# Designing a minibinder for a Nocardia tetratricopeptide repeat protein

A helical surface that mixes leucines and tyrosines with glutamines and charged residues poses a double problem. A binder must cover the nonpolar groups, yet any polar group it cuts off from water needs a new partner. Our target, a tetratricopeptide repeat protein from Nocardia, presents such a surface.

The target sequence, which may be a single domain of the protein: DYYQQALELELEFGNRDSAASTYHQLGTVAQDQRRYEQAEDYYQQALELELEFGNRDSAASTYHQLGTVAQDQRRYEQAEDYYRQALQACLDSRDELRASQLAAVLSRCLTEAGHRDEAFKVLVEATINWRQLTGNFDTETLRLLAELRAQLDEDTVRAVLHGAEPAVAAELTRQLDQPHGP

The starting minibinder, 94 residues long: SEEERRELLAEIREELEEELENIDEMTADEQVDFLRDAMQRLAEAIGGDSLEEALGIAFAVYQRLAERLPDDEEKREELQEVYLEFLEIIVDAN

Predicted complex (target, then binder):
């Protein structure tokens, strides 16, 4: 019976999509209680369903939270991997604001891991992408870049900026050399 | 057993779907009580292969009721508290 079978598939499919949301929320509850292994298990269950259903915005959020769980446990390589997947999901869905926010999160994770050159590179790339899409530099990202630049030798800063298009690199350098304030 | 949980869950789903047909006749207080009862019934069926379906039903019921109470902030918060209590029970049990 096509009608019965179609209804059963629709109800089962809807219930599984709803379960992804509940798994994510269970992950949040467990994370708030600092039950990190349990939080990770729930987030992985949510992620599996979110990817199956193509829910890219939800998957980006779940990857982000998995990154924070790993970072809180000082598992920096795992956290970096999750954050990069969250960032990629936001770029794929063209959520530019969230992508910029995730770049900042990833940069902080890399800094905690002692990889300031990579943190600087991630923020430079995000700043360039943001300017290319909006025509403006993001003030918060520029502040973070300036903070990181102050902690890096100039050879490292130059090498990262040389990887960018020369005109954009020059403009970004001028912005970072300006004193704080007007 | 796993099969017993699946049969119980299927029965609960059918009952909740039927009861939700009368949602427009429920007061806000009745909706909060309904959600609490629904969560308690679902908690008895949670485990093994039934967990995913039970969680899906729980969220669907909660969402359906929350959408019906857009003008009653206090009752919406009560619904959310009931749902969070359900989630906490699941976390504590595992």
């Amino acid at each position: 019976d096509y009608y019965q079978q179609a209804l059963e598939l629709e109800l089962e499919f809807g219930n599984r999509d709803s379960a992804a949301s509940t798994y994510h929320q269970l992950g949040t509850v467990a994370q708030d209680q600092r039950r990190y292994e349990q939080a990770e298990d729930y987030y992985q269950q949510a992620l599996e369903l979110e990817l199956e259903f193509g829910n890219r915005d939800s998957a980006a959020s779940t990857y982000h939270q998995l990154g924070t769980v790993a970072q809180d446990q000082r598992r920096y390589e795992q956290a970096e991997d999750y954050y990069r997947q969250a960032l990629q999901a936001c770029l794929d869905s063209r959520d530019e604001l969230r992508a910029s926010q995730l770049a900042a999160v990833l940069s902080r994770c890399l800094t905690e891991a002692g990889h300031r050159d990579e943190a600087f590179k991630v923020l430079v790339e995000a700043t360039i992408n943001w300017r290319q899409l909006t025509g403006n530099f993001d003030t918060e990202t520029l502040r973070l870049l300036a903070e990181l630049r102050a902690q890096l030798d100039e050879d490292t800063v130059r090498a990262v900026l040389h990887g960018a298009e020369p005109a954009v690199a020059a403009e970004l350098t001028r912005q970072l050399d300006q004193p704080h304030g007007p | 057993s796993e099969e017993e949980r699946r049969e119980l869950l299927a029965e609960i789903r059918e009952e909740l779907e039927e009861e939700l047909e009368n949602i427009d006749e429920m007061t806000a207080d009745e909706q909060v009580d309904f959600l609490r009862d629904a969560m308690q019934r679902l908690a008895e069926a949670i485990g093994g292969d039934s967990l995913e379906e039970a969680l899906g039903i729980a969220f669907a019921v909660y969402q359906r009721l929350a959408e019906r109470l857009p003008d009653d902030e206090e009752k919406r918060e009560e619904l959310q508290e009931v749902y969070l209590e359900f989630l906490e029970i699941i976390v504590d049990a595992n």

All structures and binding effects here are computed, not measured, and may be mistaken. Each design is made from the working design, meaning the best one so far. At first this is the starting sequence, which has no reliably modelled position on the target.

## Design 1: F59G

If F59G is applied to the binder, binding is predicted to go down. The change strips an aromatic side chain from helix 3. Glycine generally makes helices less stable, but neither version has a dependable placement on the target, so contacts cannot explain the loss. We keep the starting sequence.

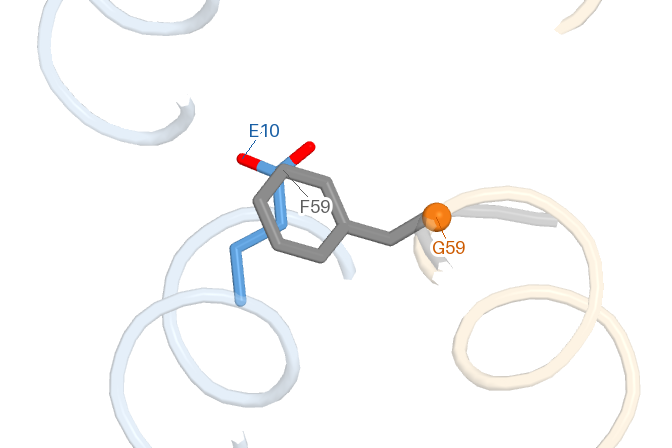
F59G near target E10, with the old binder laid onto the new pose; close-ups show the old side chain in gray, the new one in orange and target residues in blue. Each close-up shows one of several predicted models, with close polar atoms joined by dashes; the text follows the consensus of the predictions, so the two can differ.

## Design 2: E88Q

Variant E88Q gives a predicted loss of affinity. A carboxylate on binder helix 4 becomes a neutral amide of similar size. The complex is again uncertain both before and after, so we cannot trace the result to an interaction. The starting sequence remains the working design.

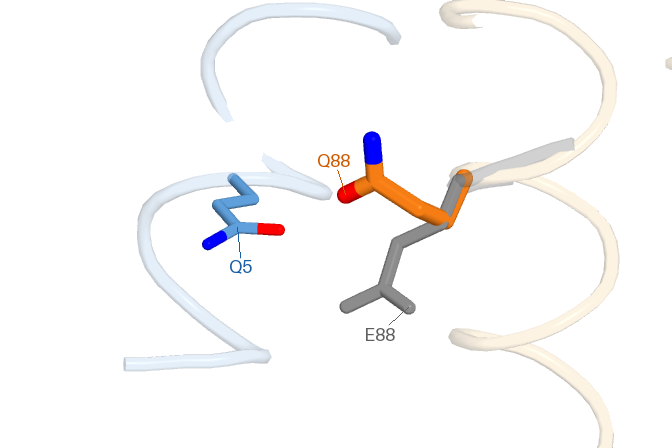
E88Q near target Q5, with the old binder overlaid on the new pose.

## Design 3: E17R and Q63E

Introducing E17R and Q63E into the binder greatly raises its predicted affinity for the target. A definite binding arrangement now emerges. Binder R17, on helix 1, lies against target F13, while binder E63, on helix 3, has no consistent partner.

Arginine can rest its flat, positively charged end on an aromatic ring, and it may suit this glutamate-rich target better than another acid does. Because the changes arrive together, however, neither can take the credit alone. Both enter the working design.

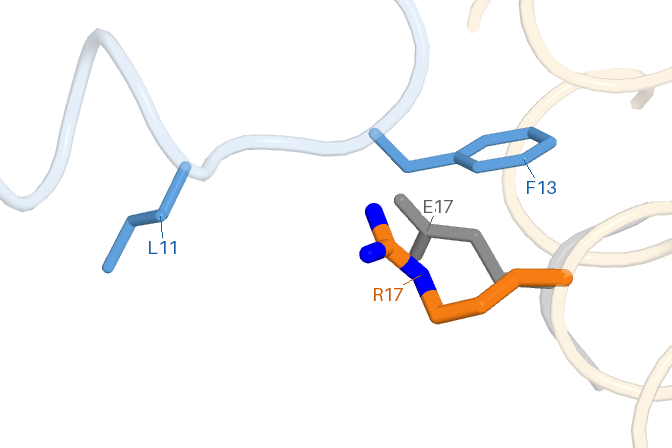
E17R with target L11 and F13.

## Design 4: E52R

If E52R is introduced, the predicted verdict for binding is severe impairment. Binder E52, on helix 3, forms a salt bridge with target R16 and rests against target Y23. Arginine instead contacts target A19 and brings a positive charge close to R16.

Other contacts rearrange: binder R13 and L20 leave target F13 for target L11 and L7, and binder L55 loses target A19. The likeliest cause of the decline is that an attraction has become a repulsion. We keep E52.

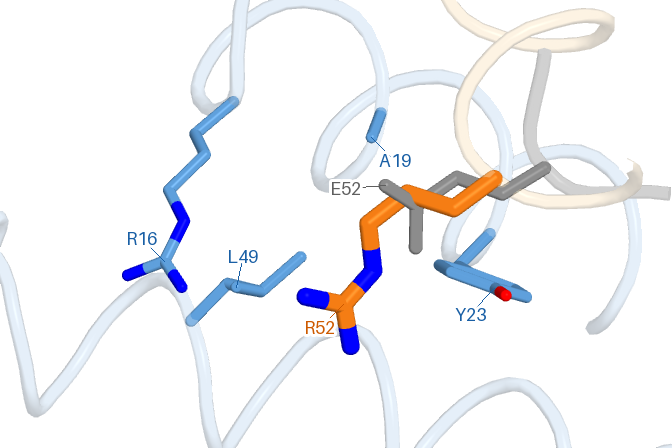
E52R with target R16, A19, Y23 and L49.

## Design 5: G56A and I90M

If G56A and I90M are applied, binding is expected to go down sharply. Binder G56, on helix 3, just grazes target G14, N15, S18 and A19, whereas alanine presses against G14, S18 and A19. On helix 4, binder I90 sits against target L26, but methionine only brushes target L26 and Y42.

Binder E52 and L55 also lose their contacts with target Y23 and A19, respectively. The added methyl group may wedge the surfaces apart, or the flexible methionine may fit poorly. This design cannot separate those explanations, and both changes are dropped.

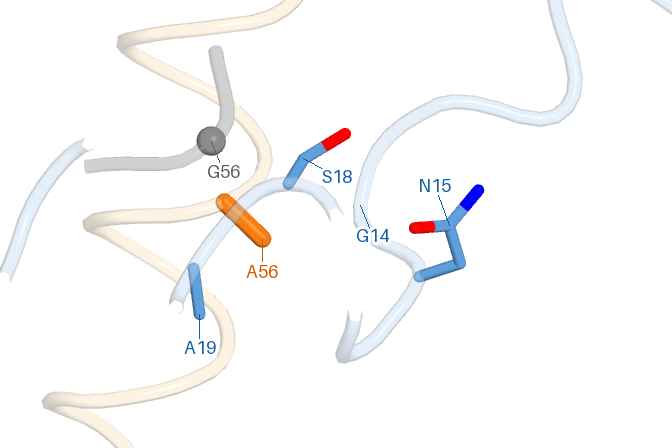
G56A with target G14, N15, S18 and A19.

## Design 6: L51E

Variant L51E brings a predicted gain in affinity. Leucine at this helix 3 position scarcely reaches target Y23. Glutamate both lies against that tyrosine and hydrogen-bonds to it. A carboxylate is a good acceptor for a tyrosine hydroxyl, which plausibly explains the gain.

Meanwhile, binder E52 gives up target Y23. Binder R13 moves from target F13 to L11 and E12, and binder L20 from target F13 to L7. L51E joins the working design.

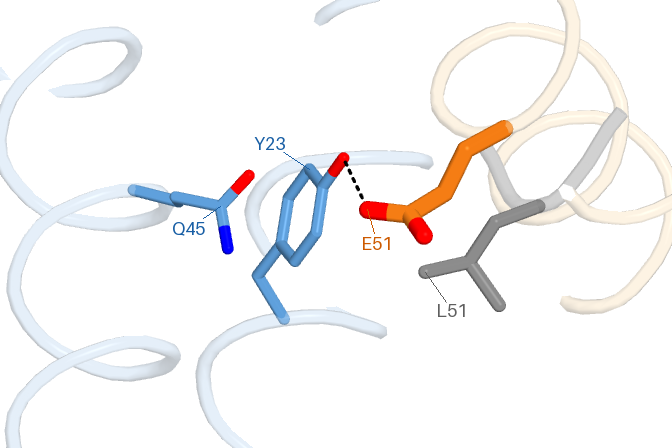
L51E with target Y23 and Q45.

## Design 7: I90V

Introducing I90V keeps the binder's predicted affinity about where it is. Valine is one carbon smaller than isoleucine but shares its branching, and it still reaches target L26 from helix 4. That preserved contact probably explains the tolerance.

Elsewhere, binder D24 approaches the similarly charged target D1, and binder R13 loses target E12, with no evident net cost. The working design retains I90.

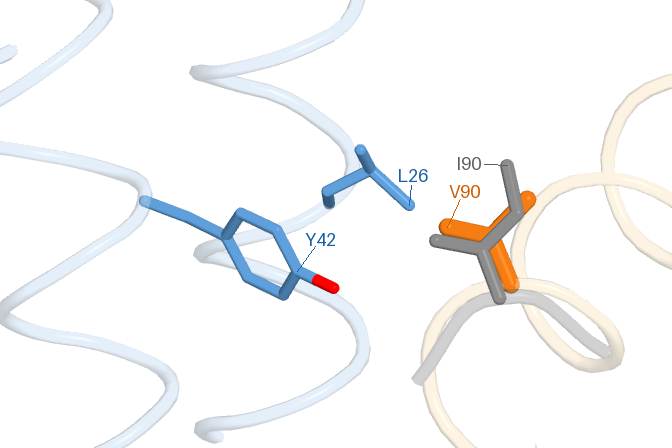
I90V with target L26 and Y42.

## Design 8: A60F

If A60F is introduced, the computed verdict for binding is essentially no change. Binder A60, on helix 3, makes only glancing contact with target L7, E10 and S18. Phenylalanine settles against target L7, E10 and L11, while binder R13 loses target E12.

The benefit of covering leucines may be offset by crowding or by shielding a glutamate from water. Extra contact need not mean tighter predicted binding, and we keep A60.

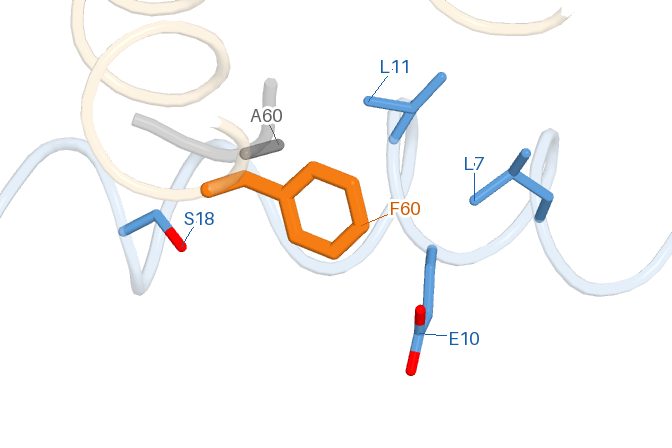
A60F with target L7, E10, L11 and S18.

## Design 9: V91K

If V91K is applied to the binder, binding is predicted to fall steeply. Binder V91, on helix 4, nestles against target V29, A30 and R35, with backbone hydrogen bonds linking it to target R35 and Q38. With lysine, the binder can no longer be placed reliably.

A long, positive side chain probably suits neither this compact nonpolar patch nor the neighbouring arginine. V91 stays.

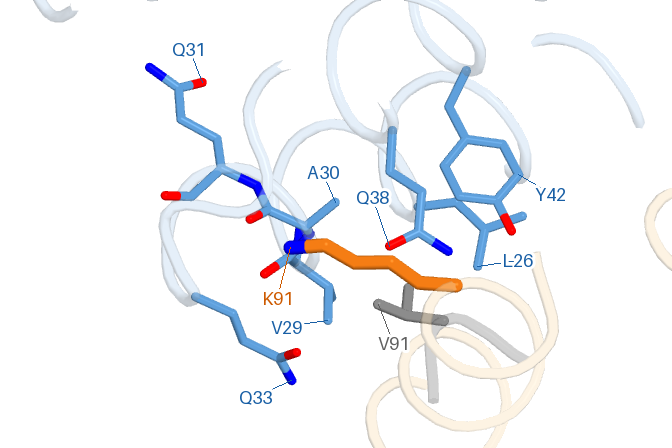
V91K laid onto the earlier design's pose, with target residues including V29, A30, Q33 and Q38.

## Design 10: L55E

Variant L55E shows a large predicted loss of affinity. Binder L55, on helix 3, fits against target T22, Y23 and L26 and has a backbone hydrogen bond with T22. The glutamate variant has no well-defined binding arrangement, probably because it would bury a charge without a partner.

Compare L51E: the same substitution has the opposite predicted effect where the leucine was making little contact. We keep L55.

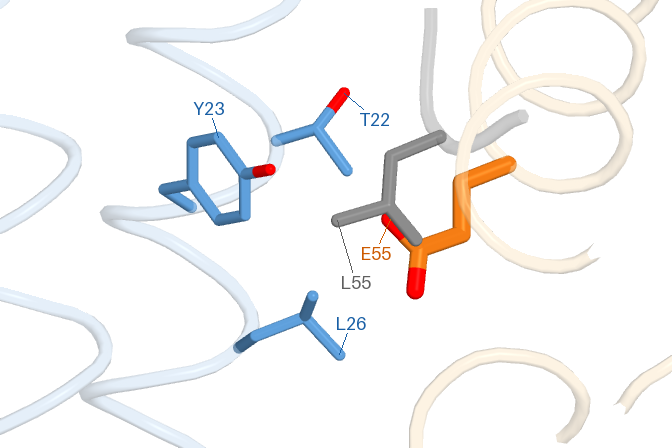
L55E with target T22, Y23 and L26.

## Design 11: E63N

Introducing E63N leaves the binder's modelled affinity roughly unchanged. Neither side chain at this helix 3 position holds a consistent contact with the target, although binder R13 loses target E12. The negative charge at binder position 63 therefore appears dispensable in this background. E63 remains in the working design.

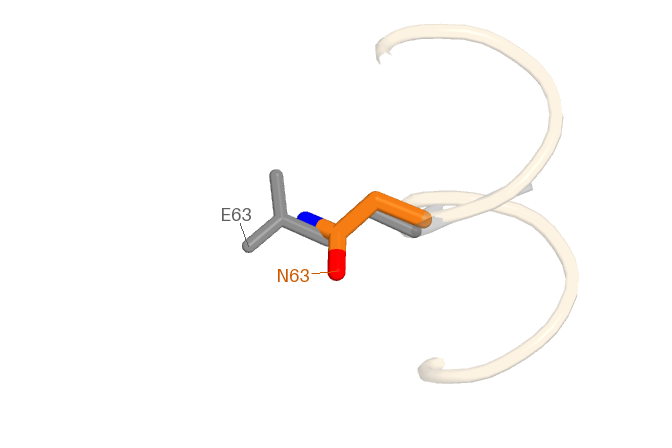
E63N, with no target residue near enough to be drawn.

## Design 12: F59G

If F59G is introduced into the current working design, the predicted verdict for binding is improvement. Binder F59 leans on target S18 and S21, whereas glycine only skims target S18 and T22. Binder R13 also loses target E12, and binder N94 loses its hydrogen bond to target Y42.

These losses do not themselves explain a gain. Perhaps removing a bulky ring from between helix 3 and the target's serines lets the surfaces fit more comfortably. Such relief would require an established interface, which Design 1 lacks. F59G is carried forward.

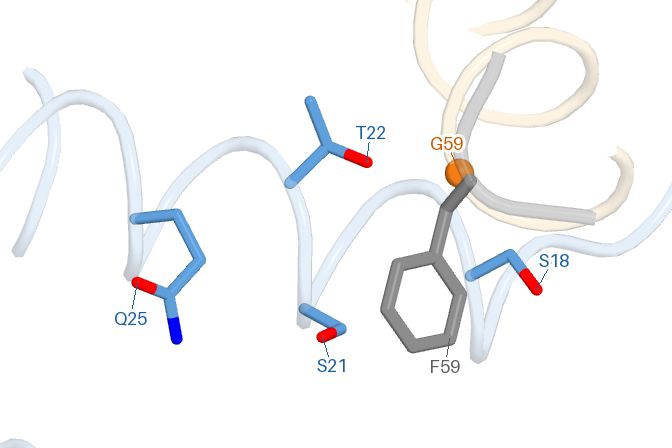
F59G with target S18, S21, T22 and Q25.

## Design 13: A60F

If A60F is applied now, binding is expected to drop sharply. Binder A60 rests against target E10, and with phenylalanine the geometry of the complex becomes uncertain.

The only sequence difference from Design 8, where the ring is tolerated, is glycine at binder position 59. One reading is that helix 3 now sits too snugly to accommodate a large neighbour. We keep A60.

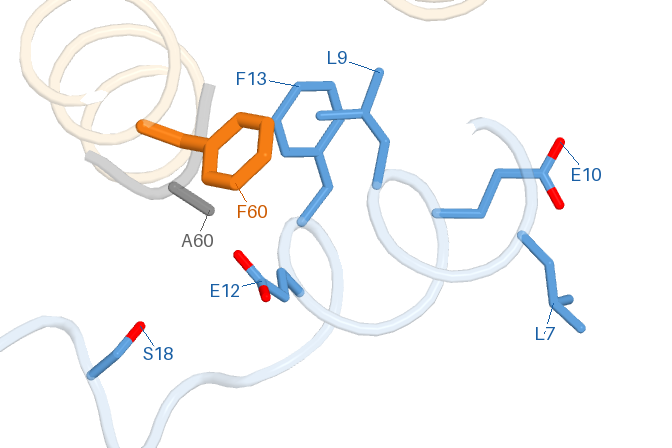
A60F with target L7, L9, E10, E12, F13 and S18.

## Design 14: E88Q

Variant E88Q gives approximate parity in predicted affinity. Binder E88, on helix 4, lightly touches target V29 and Q33. Glutamine hydrogen-bonds to Q33, and binder N94 regains its bond to target Y42.

Such bonds may simply replace ones made with water, bringing little net benefit. The penalty seen with the poorly defined complex of Design 2 is absent, but without a gain we retain E88.

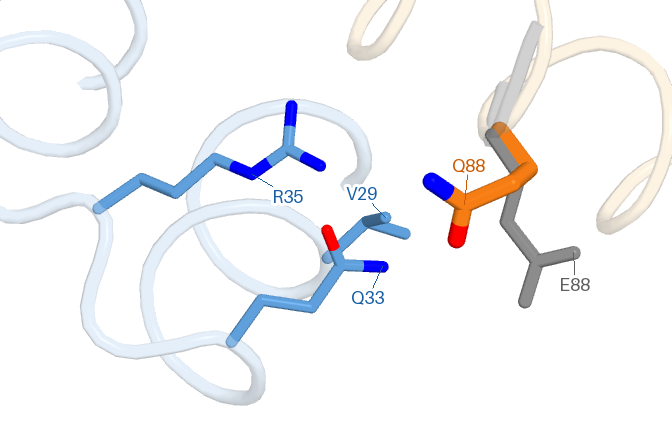
E88Q with target V29, Q33 and R35.

## Design 15: G56H

Introducing G56H into the binder greatly lowers its predicted affinity. Even without a side chain, binder G56 grazes target N15, S18 and A19, so there is probably no room for an imidazole ring. The variant has no dependable placement on the target.

This fits the crowding proposed for alanine in Design 5, and here the position is changed alone. G56 stays.

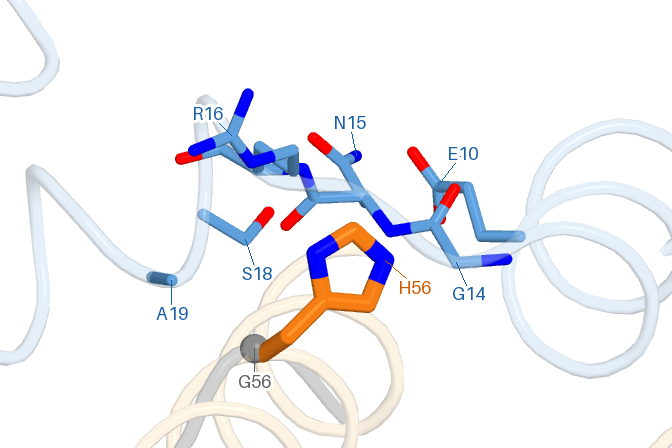
G56H laid onto the earlier design's pose, with target E10, G14, N15, R16, S18 and A19.

## Design 16: G59S and E67N

If G59S and E67N are introduced, the computed verdict for binding is strong impairment. Both lie on binder helix 3. Serine makes fuller contact with target S18 than glycine does, while asparagine loses the contact that binder E67 makes with target Y3. Binder N94 recovers its hydrogen bond to target Y42.

Serine may crowd a close approach, or the shorter asparagine may give up useful packing. We cannot assign the loss to either, and neither is kept.

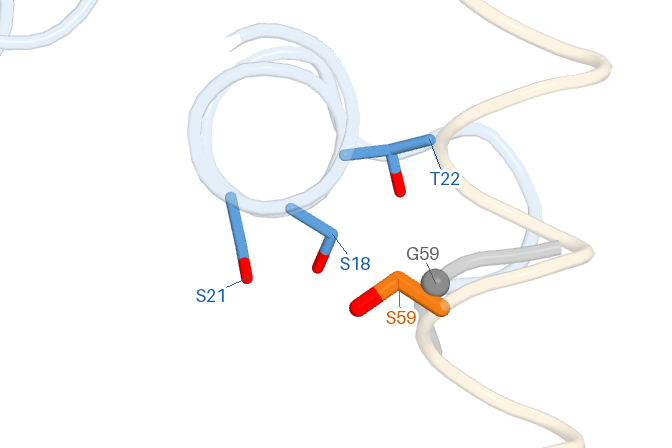
G59S with target S18, S21 and T22.

## Design 17: L87F

If L87F is applied to the binder, binding is predicted to go far down. Binder L87, on helix 4, fits against target Q25, L26 and V29. With phenylalanine, no trustworthy arrangement emerges.

Both residues are hydrophobic, so shape is the likely problem: a broad, rigid ring need not fit where a branched leucine does. We keep L87.

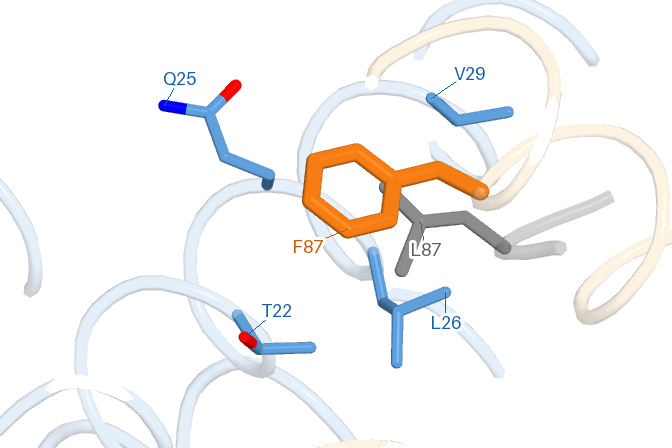
L87F with target T22, Q25, L26 and V29.

## Design 18: A60F and V82I

The variant with A60F and V82I yields a large predicted loss of affinity. Beforehand, binder A60 contacts target E10, while binder V82, on helix 4, has no regular target partner. Afterwards, the binder's position is unresolved.

Design 13 shows that A60F alone produces such a result in this background, so we learn little about V82I. Both changes are dropped.

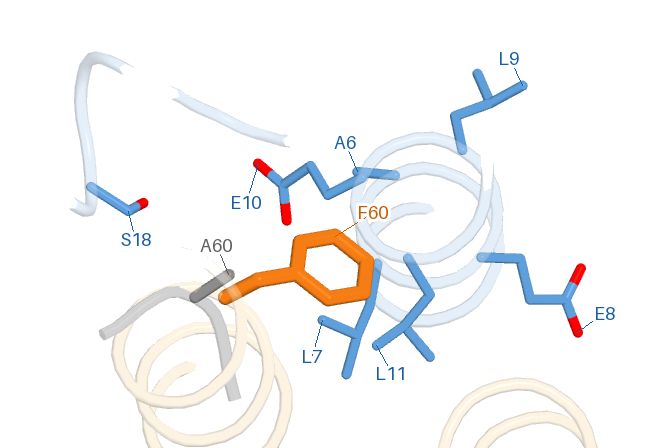
A60F laid onto the earlier design's pose, with target residues including L7, E10, L11 and S18.

## The final design

The best design overall is Design 12, which carries E17R, L51E, F59G and Q63E. Its predicted binding is far better than that of the starting sequence, and its interface is modelled with confidence.

The final sequence: SEEERRELLAEIREELREELENIDEMTADEQVDFLRDAMQRLAEAIGGDSEEEALGIAGAVYERLAERLPDDEEKREELQEVYLEFLEIIVDAN

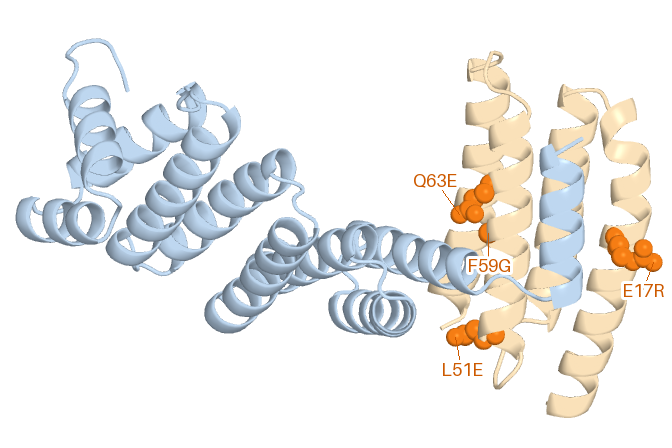
The whole final complex, with the target in pale blue, the binder in pale orange and side chains that differ from the start as orange spheres.

## What this target wants from a binder

The predictions favor a core of well-fitted aliphatic side chains. Binder L55 covers target T22, Y23 and L26, while binder L87, I90 and V91 cover the patch around target L26, V29 and A30. Valine is tolerated at binder position 90, but glutamate at 55, phenylalanine at 87 and lysine at 91 are strongly disfavored.

Around that core, they favor matched polar partners, especially binder E51 with target Y23 and binder E52 with target R16, where a positive charge should be avoided. The final model also has salt bridges from binder R64, R68 and D92 to target E10, D1 and R35, respectively, and helix 1 contacts from binder R13, L20 and I23 to target L11, L7 and Q4. None of these six positions is varied here.

Some preferences are known only through paired changes. E17R and Q63E together bring the large predicted gain, although in the final model binder R17 has no steady partner, while binder E63 hydrogen-bonds to target S18. Binder E67, against target Y3, is worth keeping on similarly joint evidence.

Finally, the predictions favor very small residues where helix 3 passes target E10, S18 and A19: glycine at binder positions 56 and 59, and alanine at 60. Avoid adding bulk at 56, or a ring at 60 beside G59. The preference for G59 appears only once the rest of the interface is in place, so each change must be judged in the design that will carry it.